The binder covered a patch on the chi subunit of DNA polymerase III from an unclassified betaproteobacterium, where parts of two helices, a short stretch of strand and the neighbouring loops presented a mixture of aromatic, aliphatic and polar side chains. The binder was an antibody Fv, and residues are numbered sequentially along each chain rather than by an antibody convention. All structures, and all verdicts on whether a mutation helped, hurt or preserved binding, came from computation and were not measured.

Target sequence: MTRVDFYFNVSNQLSFACRLIRKVYYDSTINCWEPMLVFCSDKNKLNDFNELLYSFSSLDFLPHIEIGDQLEGKTPIILSQNPWIPVLPRRAKLLLNLDNKICQSFCSFDRVVELVGNMETEKLPAREKFVFYKNRGFEIHNHDIHGKA

Starting Fv: VH: DVQLQESGPSLVKPSQTLSLTCSVTGDSDRDYPWSWIRKFPGNRLEYMGYVNPKGNTVYNPSLKSRISITRDTSKNQYYLDLNSVTTEDTATYYCANGPARYWGQGTLVTVSA VL: DIVLTQSPATLSVTPGNSVSLSCRASQSIGKGLHWYQQKSHESPRLLIKAAKLRASGIPSRFSGSGSGTDFTLSINSVETEDFGMYFCQQMLEFPFTFGGGTKLEIK

The two are predicted to dock like this:
């Protein structure tokens, strides 16, 4: 059953997402990695995140592609604008949701990560997601990062 | 800044084990994979293997079961053991972070009778 | 293993002129290519990450381009400190292989 992890007080959503992806990527091995999927319905935001994954750290290289690319079977990080995820050569087990709404295919994943920023405009959508998962009996884990970047 | 320093013998006899240490200082970001790379005479580079943050290793198949990469996180040290060396293992050995942005200074190891 | 073929093996240039170094991969590696410079008696230095992103401290006269199988490192107005070896490396699929290198030397 899908586990949901909420991260609260995230001062910069995209920067935090990059660091979380980096940790998951480095904790794996090349031949044992399980793909992770990043969902964002806003094309401009997804394009910004795509570039940021290459540039956020001069020390790192995080291989990533958009869904539909011929390298899907070889790339651990997959970006999607589409909430309905096609069958991948390796099943992605982690969903990182950059949207303020629920990703429709979230049940296909073992783990869903939700990020909640500091601003009041982000709190109502986050509460609606929390209530959605809670009312359906999903296991929810909360992480308060207290302005930790 | 990260500083890497390789240490170990500069001369090893055939059939012995080549053992090197990489000492890492100046970086609190230890969640990176750490790797060993060697450069042969004639400028050919070979990525030998790495150890990831969970302690799992990945080795170049060209080295078969001769290679071992280990770590001591309490000492901030990473080790290379290459068994049953031959003269073809003569090379400059580097430790590096996983993306290979920071390389050590390198240590030349000659395998000779 | 993914084979990287660098050409030319040696490139002679007069300082002030511009050059291009080629790296060709045996199969697509997307943008998973790095460029390194290695001068005599020094460790390799990362120049370009992910085909086109200059590493910190690298002069703007260095630029990278390409994706898939064909990659180029360009040096605009070569300076005397630029002479040495240049290697490409792919980081998509282990083992993370290197090209054979291009030696950049004074003409």
């Amino acid at each position: 059953m899908t586990r949901v992890d909420f991260y609260f007080n995230v001062s910069n959503q995209l920067s935090f997402a990059c660091r979380l992806i980096r940790k998951v990527y480095y904790d794996s091995t090349i031949n044992c990695w399980e793909p992770m999927l990043v969902f964002c319905s806003d094309k401009n935001k997804l394009n910004d995140f795509n570039e940021l994954l290459y540039s956020f750290s001069s020390l790192d290289f995080l291989p990533h592609i958009e869904i539909g690319d011929q390298l899907e079977g070889k790339t651990p990080i997959i970006l999607s604008q589409n909430p309905w995820i096609p069958v991948l050569p390796r099943r992605a087990k982690l969903l990182l949701n950059l949207d303020n709404k629920i990703c429709q295919s979230f049940c296909s994943f073992d783990r869903v990560v939700e990020l909640v920023g500091n601003m009041e405009t982000e709190k109502l959508p986050a509460r609606e997601k929390f209530v959605f998962y809670k009312n359906r009996g999903f296991e929810i884990h909360n992480h308060d990062i207290h302005g930790k970047a | 800044d990260v500083q890497l320093q390789e240490s170990g013998p500069s001369l090893v006899k055939p059939s012995q084990t080549l053992s090197l240490t990489c000492s890492v200082t100046g970086d609190s970001d230890r969640d990176y994979p750490w790797s060993w790379i060697r450069k042969f005479p004639g400028n050919r580079l070979e990525y030998m293997g790495y150890v990831n943050p969970k302690g799992n290793t990945v080795y170049n198949p060209s080295l078969k079961s001769r290679i071992s990469i280990t770590r001591d996180t309490s000492k901030n040290q990473y080790y290379l053991d290459l068994n049953s060396v031959t003269t073809e293992d003569t090379a400059t050995y580097y430790c590096a972070n996983g993306p290979a942005r920071y390389w050590g200074q390198g240590t030349l190891v000659t395998v000779s009778a | 293993d993914i084979v990287l073929t660098q050409s030319p093996a040696t490139l002679s240039v007069t300082p002030g002129n511009s050059v291009s170094l080629s790296c060709r991969a045996s199969q697509s590696i997307g943008k998973g290519l790095h460029w390194y410079q290695q001068k005599s008696h020094e460790s390799p230095r990362l120049l370009i990450k992910a085909a086109k992103l200059r590493a910190s401290g690298i002069p703007s006269r260095f630029s990278g381009s390409g994706s898939g199988t064909d990659f180029t490192l360009s040096i605009n107005s070569v300076e005397t400190e630029d002479f040495g070896m240049y290697f490409c490396q792919q980081m998509l699929e282990f083992p993370f292989t290197f090209g054979g290198g291009t030696k950049l030397e004074i003409k």

In the starting model, the heavy chain lay mainly over target residues Tyr26 to Ile30 and Ser58 to Asp60, while the light chain reached Tyr54, Phe61, Leu71 and Lys74. This design served as the first baseline, meaning the best design so far, from which each candidate was made.

## Candidate 1

Predicted binding after light-chain p.Lys31His was far worse than that of the baseline. Lys31, in CDR-L1, had rested against target Tyr54. A long, flexible lysine can lie along an aromatic ring in a way that a shorter, stiffer histidine may not. The mutant complex could not be modelled reliably, so this explanation remained a guess.

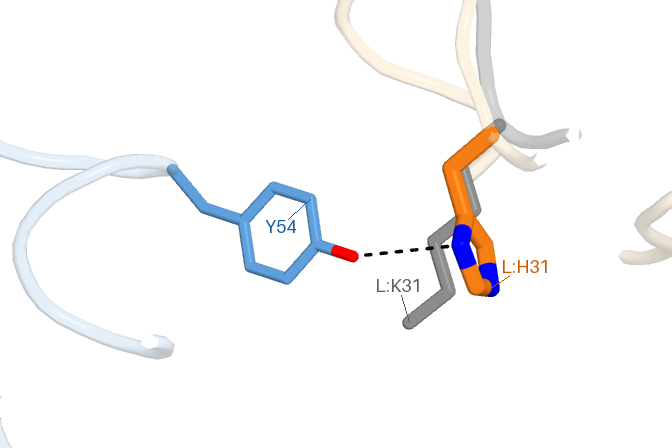
Light-chain p.Lys31His beside target Tyr54, with the old side chain in gray, the new one in orange and target residues in blue. Dashes in these pictures mark polar contacts in a single prediction; the discussion ignores those that don't recur across predictions.

## Candidate 2

The computed outcome of heavy-chain p.Pro53Glu / light-chain p.Gly30Tyr was a loss of binding. Pro53 in CDR-H2 had leaned on target Tyr26, and Gly30 in CDR-L1 had only grazed target Leu71. Glutamate put a charge in place of a nonpolar ring, while tyrosine added considerable bulk. With no dependable placement of the mutant, neither could be singled out.

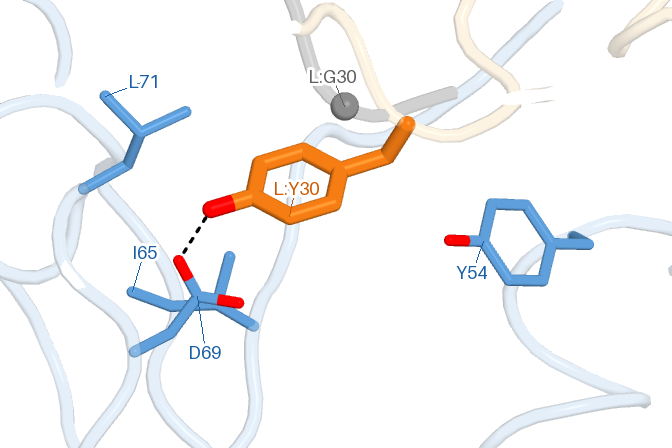
Light-chain p.Gly30Tyr with target Tyr54, Ile65, Asp69 and Leu71.

## Candidate 3

Modelled binding with light-chain p.Leu53Val worsened. Leu53 in CDR-L2 had been in contact with target Tyr54. Valine is also hydrophobic, but it is shorter and branches closer to the backbone, so it may have fallen short of the ring. Its actual position was uncertain, as was that of the whole binder.

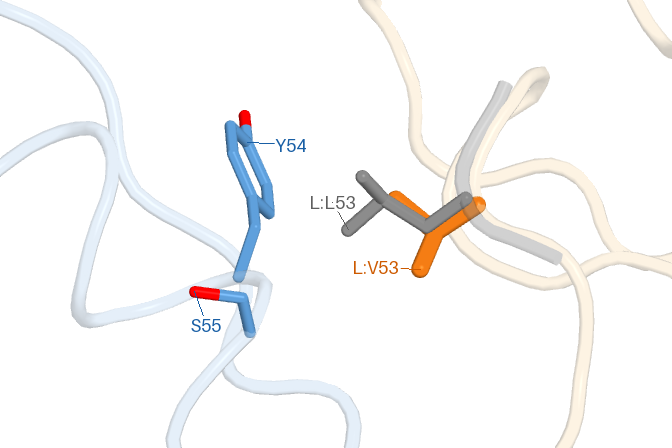
Light-chain p.Leu53Val near target Tyr54 and Ser55.

## Candidate 4

For heavy-chain p.Pro53Asp / light-chain p.Lys49Ser, predicted affinity decreased sharply. Light-chain Lys49, a framework residue, had hydrogen-bonded to the backbone of target Tyr54, Ser57 and Asp60. Serine has neither the reach nor the positive charge to serve those backbone groups in the same way. Aspartate also replaced the proline that had met target Tyr26. No trustworthy complex emerged, and the loss could not be divided between the mutations.

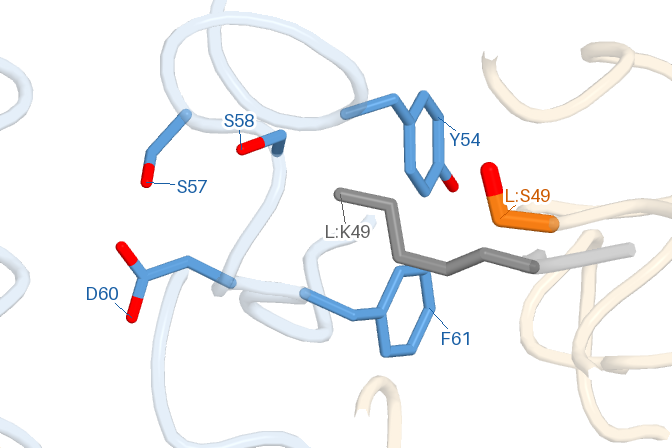
Light-chain p.Lys49Ser among target Tyr54, Ser57, Ser58, Asp60 and Phe61.

## Candidate 5

After heavy-chain p.Tyr32His/p.Arg101Gly, predicted binding was better than that of the baseline. Tyr32 in CDR-H1 had lain against target Leu59 and Asp60. Histidine instead touched Tyr26 and formed a hydrogen bond to Asp60, whose carboxylate is a natural partner for an imidazole donor. In CDR-H3, Arg101 had hydrogen-bonded to target Ser58 and contacted Leu59, whereas glycine merely brushed Leu59.

The arginine contacts were evidently dispensable in this pairing, although it was unclear whether the new hydrogen bond or the lighter loop supplied the gain. Both mutations entered the baseline.

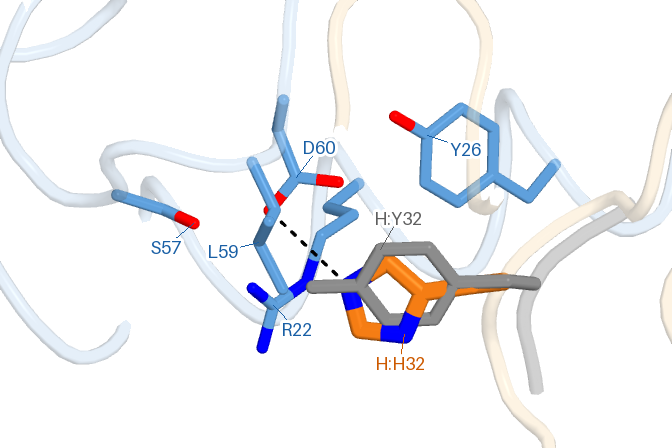
Heavy-chain p.Tyr32His with target Arg22, Tyr26, Ser57, Leu59 and Asp60.

## Candidate 6

The predicted result of heavy-chain p.Ala100Glu / light-chain p.Phe94Tyr was a large loss of binding. Ala100 in CDR-H3 had sat at the fringe of target Ser58, Leu59 and Phe61, and Phe94 in CDR-L3 had lightly touched target Ile30. Both mutations added polar groups near hydrophobic surface, and the glutamate may also have been repelled by target Asp60. The mutant's binding arrangement was too uncertain to test either idea.

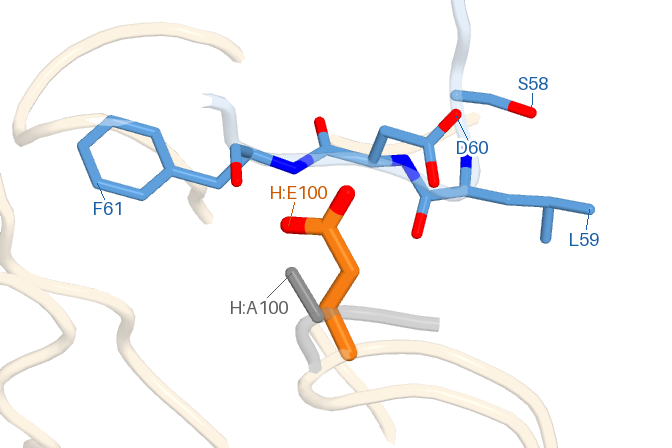
Heavy-chain p.Ala100Glu near target Ser58, Leu59, Asp60 and Phe61.

## Candidate 7

With heavy-chain p.Asp29Leu/p.Pro53Val, computed binding worsened. Asp29 in CDR-H1 had been just within reach of target Arg22, but leucine found no lasting partner. Val53 preserved the contact with target Tyr26. Elsewhere, heavy-chain His32 and Pro99 left Tyr26 for Leu59 and Asp60, respectively, and light-chain Glu93 lost its salt bridge to target Lys74. Removing a negative charge near arginine and giving up proline's rigidity were both plausible costs.

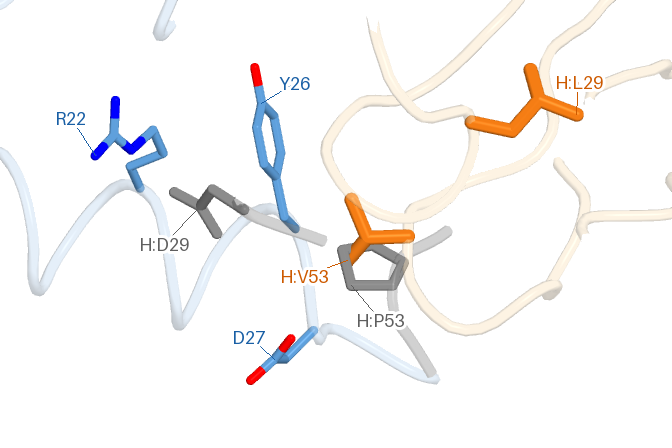
Heavy-chain p.Asp29Leu/p.Pro53Val with target Arg22, Tyr26 and Asp27.

## Candidate 8

The heavy-chain p.Tyr50Trp variant's predicted affinity increased. Tyr50 in CDR-H2 had contacted target Ile30, and the broader tryptophan ring reached both Ile30 and Tyr26. Heavy-chain Val58 also settled against Ile30, His32 moved from Tyr26 to Leu59, and Asn52 exchanged a hydrogen bond to the Ser28 backbone for one to the Tyr26 backbone. This single mutation suggested that the hydrophobic surface around Ile30 had room for a larger aromatic group. Trp50 was carried forward.

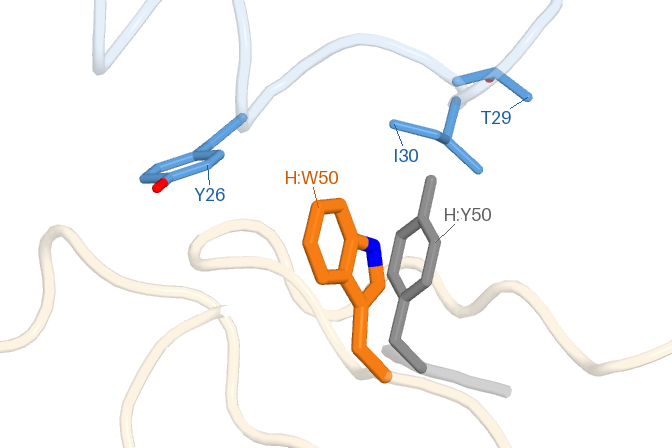
Heavy-chain p.Tyr50Trp beside target Tyr26, Thr29 and Ile30.

## Candidate 9

Binding after heavy-chain p.Gly98Asp was predicted to be worse than that of the baseline. Gly98 in CDR-H3 had skimmed target Leu59, while aspartate made no persistent contact. Heavy-chain His32 lost Leu59, Asn52 switched from the Tyr26 backbone to that of Ser28, and light-chain Phe94 lost a backbone hydrogen bond to target Asn31. A new salt bridge between heavy-chain Asp29 and target Arg22 did not compensate. These scattered changes hinted that the loop needed glycine's small size or backbone freedom.

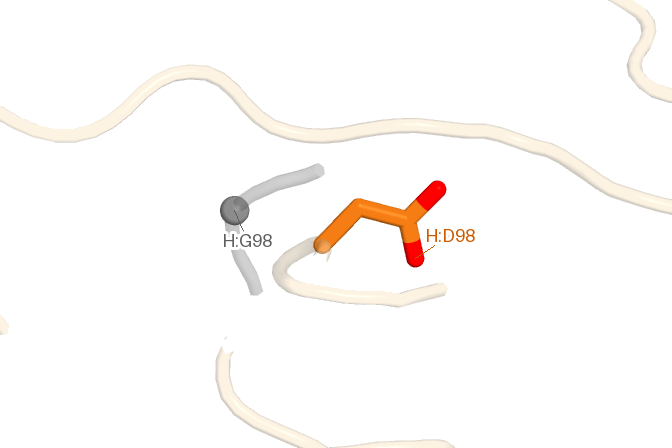
Heavy-chain p.Gly98Asp, with the old binder laid onto the new pose and no target residue close enough to be drawn.

## Candidate 10

The modelled outcome of light-chain p.Gly30Leu/p.Glu93His was a loss of binding. Leu30 made fuller contact than glycine had, reaching target Ile65 and Leu71. In CDR-L3, His93 replaced the salt bridge to target Lys74 with side-chain contact and a hydrogen bond to its backbone.

Salt bridges appeared from heavy-chain Lys54 to target Asp27 and from light-chain Lys31 to target Glu51. However, heavy-chain Pro53 lost Tyr26, light-chain Leu92 shifted from Leu71 to Pro63, and light-chain Phe94 lost its bond to Asn31. The added contacts may have come at the expense of the surrounding fit.

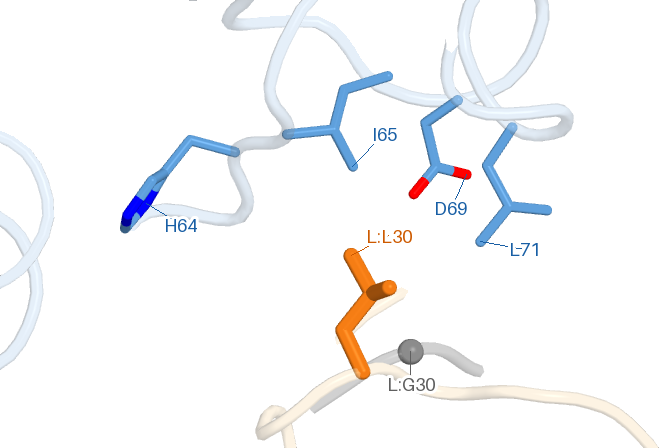
Light-chain p.Gly30Leu with target His64, Ile65, Asp69 and Leu71.

## Candidate 11

Predicted binding with light-chain p.Leu53Ser worsened. Leucine had covered target Tyr54 and Ser55, but the small, polar serine held on to neither. Heavy-chain His32 also drifted from Leu59 to Tyr26. Together with the valine result, this suggested that the position needed a nonpolar side chain long enough to reach the target helix.

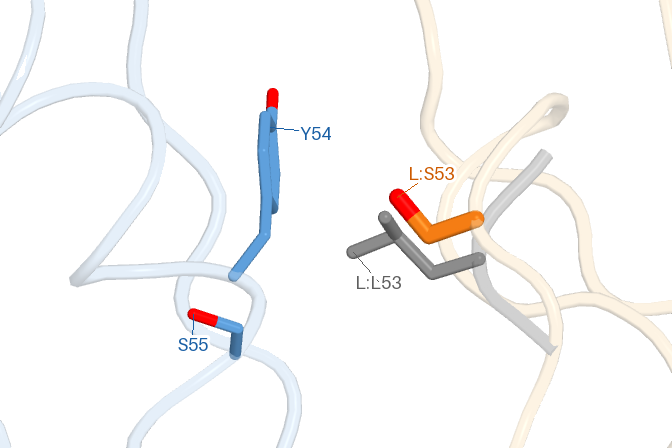
Light-chain p.Leu53Ser near target Tyr54 and Ser55.

## Candidate 12

For light-chain p.Gly32Met/p.Ala55Met, computed affinity increased. Gly32 in CDR-L1 had scarcely reached target Phe61, whereas methionine extended across Phe61, Pro63 and His64. Met55 in CDR-L2 met target Ser58, where alanine had had no stable partner.

Light-chain Lys31 and Ala50 gave up contacts with Tyr54 and Phe61, respectively, while light-chain Lys49 gained Phe61 and heavy-chain Asn52 added bonds to the Asp27 and Ser28 backbone. The flexible methionines probably filled unused space, though their separate contributions were unknown. Both were kept.

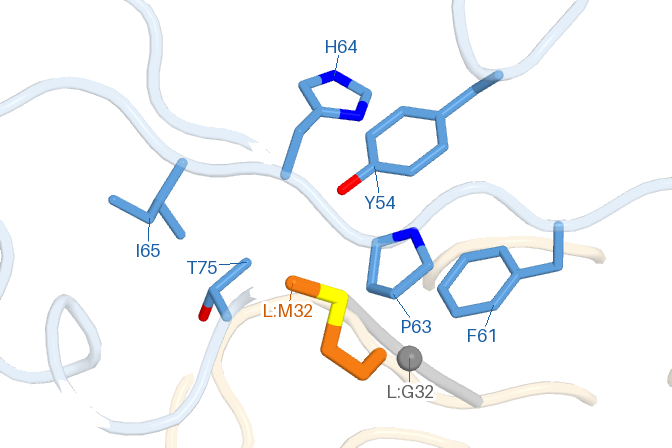
Light-chain p.Gly32Met with target Tyr54, Phe61, Pro63, His64, Ile65 and Thr75.

## Candidate 13

After light-chain p.Met32His/p.Leu92Ile, modelled binding was worse than that of the baseline. His32 kept target Pro63 and His64, added contact with Tyr54, and hydrogen-bonded to Tyr54 and the His64 backbone, but it lost Phe61. Ile92 in CDR-L3 retained target Leu71 and let go of Lys74.

Light-chain Met55 also lost Ser58. Heavy-chain Trp50 gained target Tyr25, and the salt bridges to Asp27 and Glu51 reappeared. The new polar interactions apparently did not repay the lost packing, though either mutation could have been responsible.

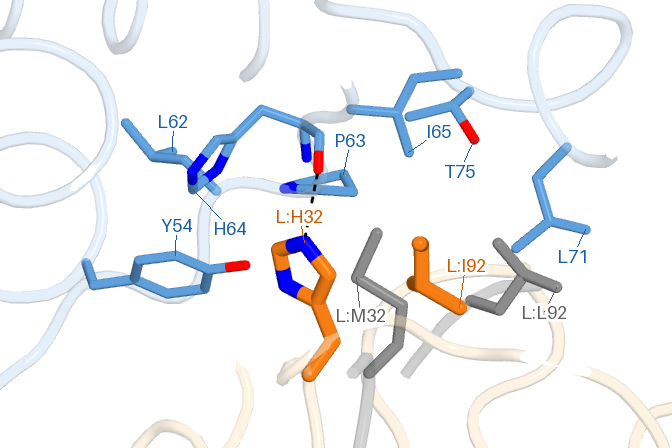
Light-chain p.Met32His/p.Leu92Ile with target Tyr54, Leu62, Pro63, His64, Ile65, Leu71 and Thr75.

## Candidate 14

The predicted result of heavy-chain p.Asn52Ser / light-chain p.Met32His was a loss of binding. Asn52 had hydrogen-bonded along the backbone of target Tyr26, Asp27 and Ser28, while the shorter serine only grazed Tyr26 and Asp27. Light-chain His32 this time kept Phe61 and Pro63 but lost His64.

Heavy-chain Asp31 and Lys54 formed salt bridges with target Arg22 and Asp27, respectively, but Lys54 also approached the like-charged target Lys23, and heavy-chain Pro53 lost Tyr26. In neither pairing did histidine cover everything methionine had, although its own cost was never isolated.

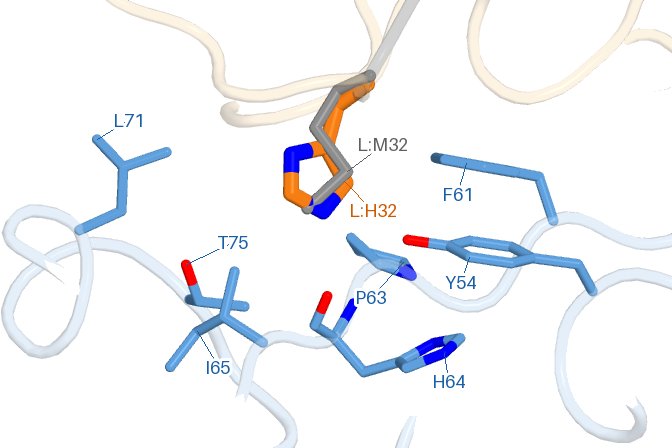
Light-chain p.Met32His with target Tyr54, Phe61, Pro63, His64, Ile65, Leu71 and Thr75.

## The final design and the target's preferences

Candidate 12 was the best design overall, with a confidently modelled interface and predicted binding far better than at the start. It combined heavy-chain p.Tyr32His/p.Tyr50Trp/p.Arg101Gly with light-chain p.Gly32Met/p.Ala55Met.

Final Fv: VH: DVQLQESGPSLVKPSQTLSLTCSVTGDSDRDHPWSWIRKFPGNRLEYMGWVNPKGNTVYNPSLKSRISITRDTSKNQYYLDLNSVTTEDTATYYCANGPAGYWGQGTLVTVSA VL: DIVLTQSPATLSVTPGNSVSLSCRASQSIGKMLHWYQQKSHESPRLLIKAAKLRMSGIPSRFSGSGSGTDFTLSINSVETEDFGMYFCQQMLEFPFTFGGGTKLEIK

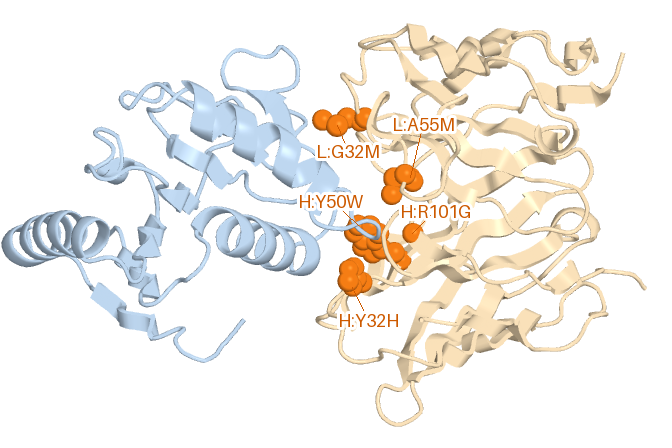
The final complex, with the target in pale blue, the binder in pale orange and side chains that differ from the start as orange spheres.

The predictions favored close hydrophobic coverage of target Tyr26, Ile30, Tyr54 and Phe61. The clearest evidence, from single mutations, supported a large aromatic at heavy-chain position 50 against Ile30, leucine at light-chain position 53 against Tyr54, lysine over histidine at light-chain position 31, and glycine over aspartate at heavy-chain position 98.

Paired mutations gave less direct support for flexible, nonpolar side chains at light-chain positions 32 and 55, facing Phe61 and Ser58, and for histidine at heavy-chain position 32, facing Asp60, together with glycine at 101. They also favored keeping proline at heavy-chain position 53 against Tyr26, and hydrogen-bond donors able to reach the target backbone, namely heavy-chain Asn52 and light-chain Lys49.

The models argued against acidic residues in CDR-H3 near Leu59 and Asp60, against shortening side chains that already reached the target, and against giving up established packing for extra salt bridges.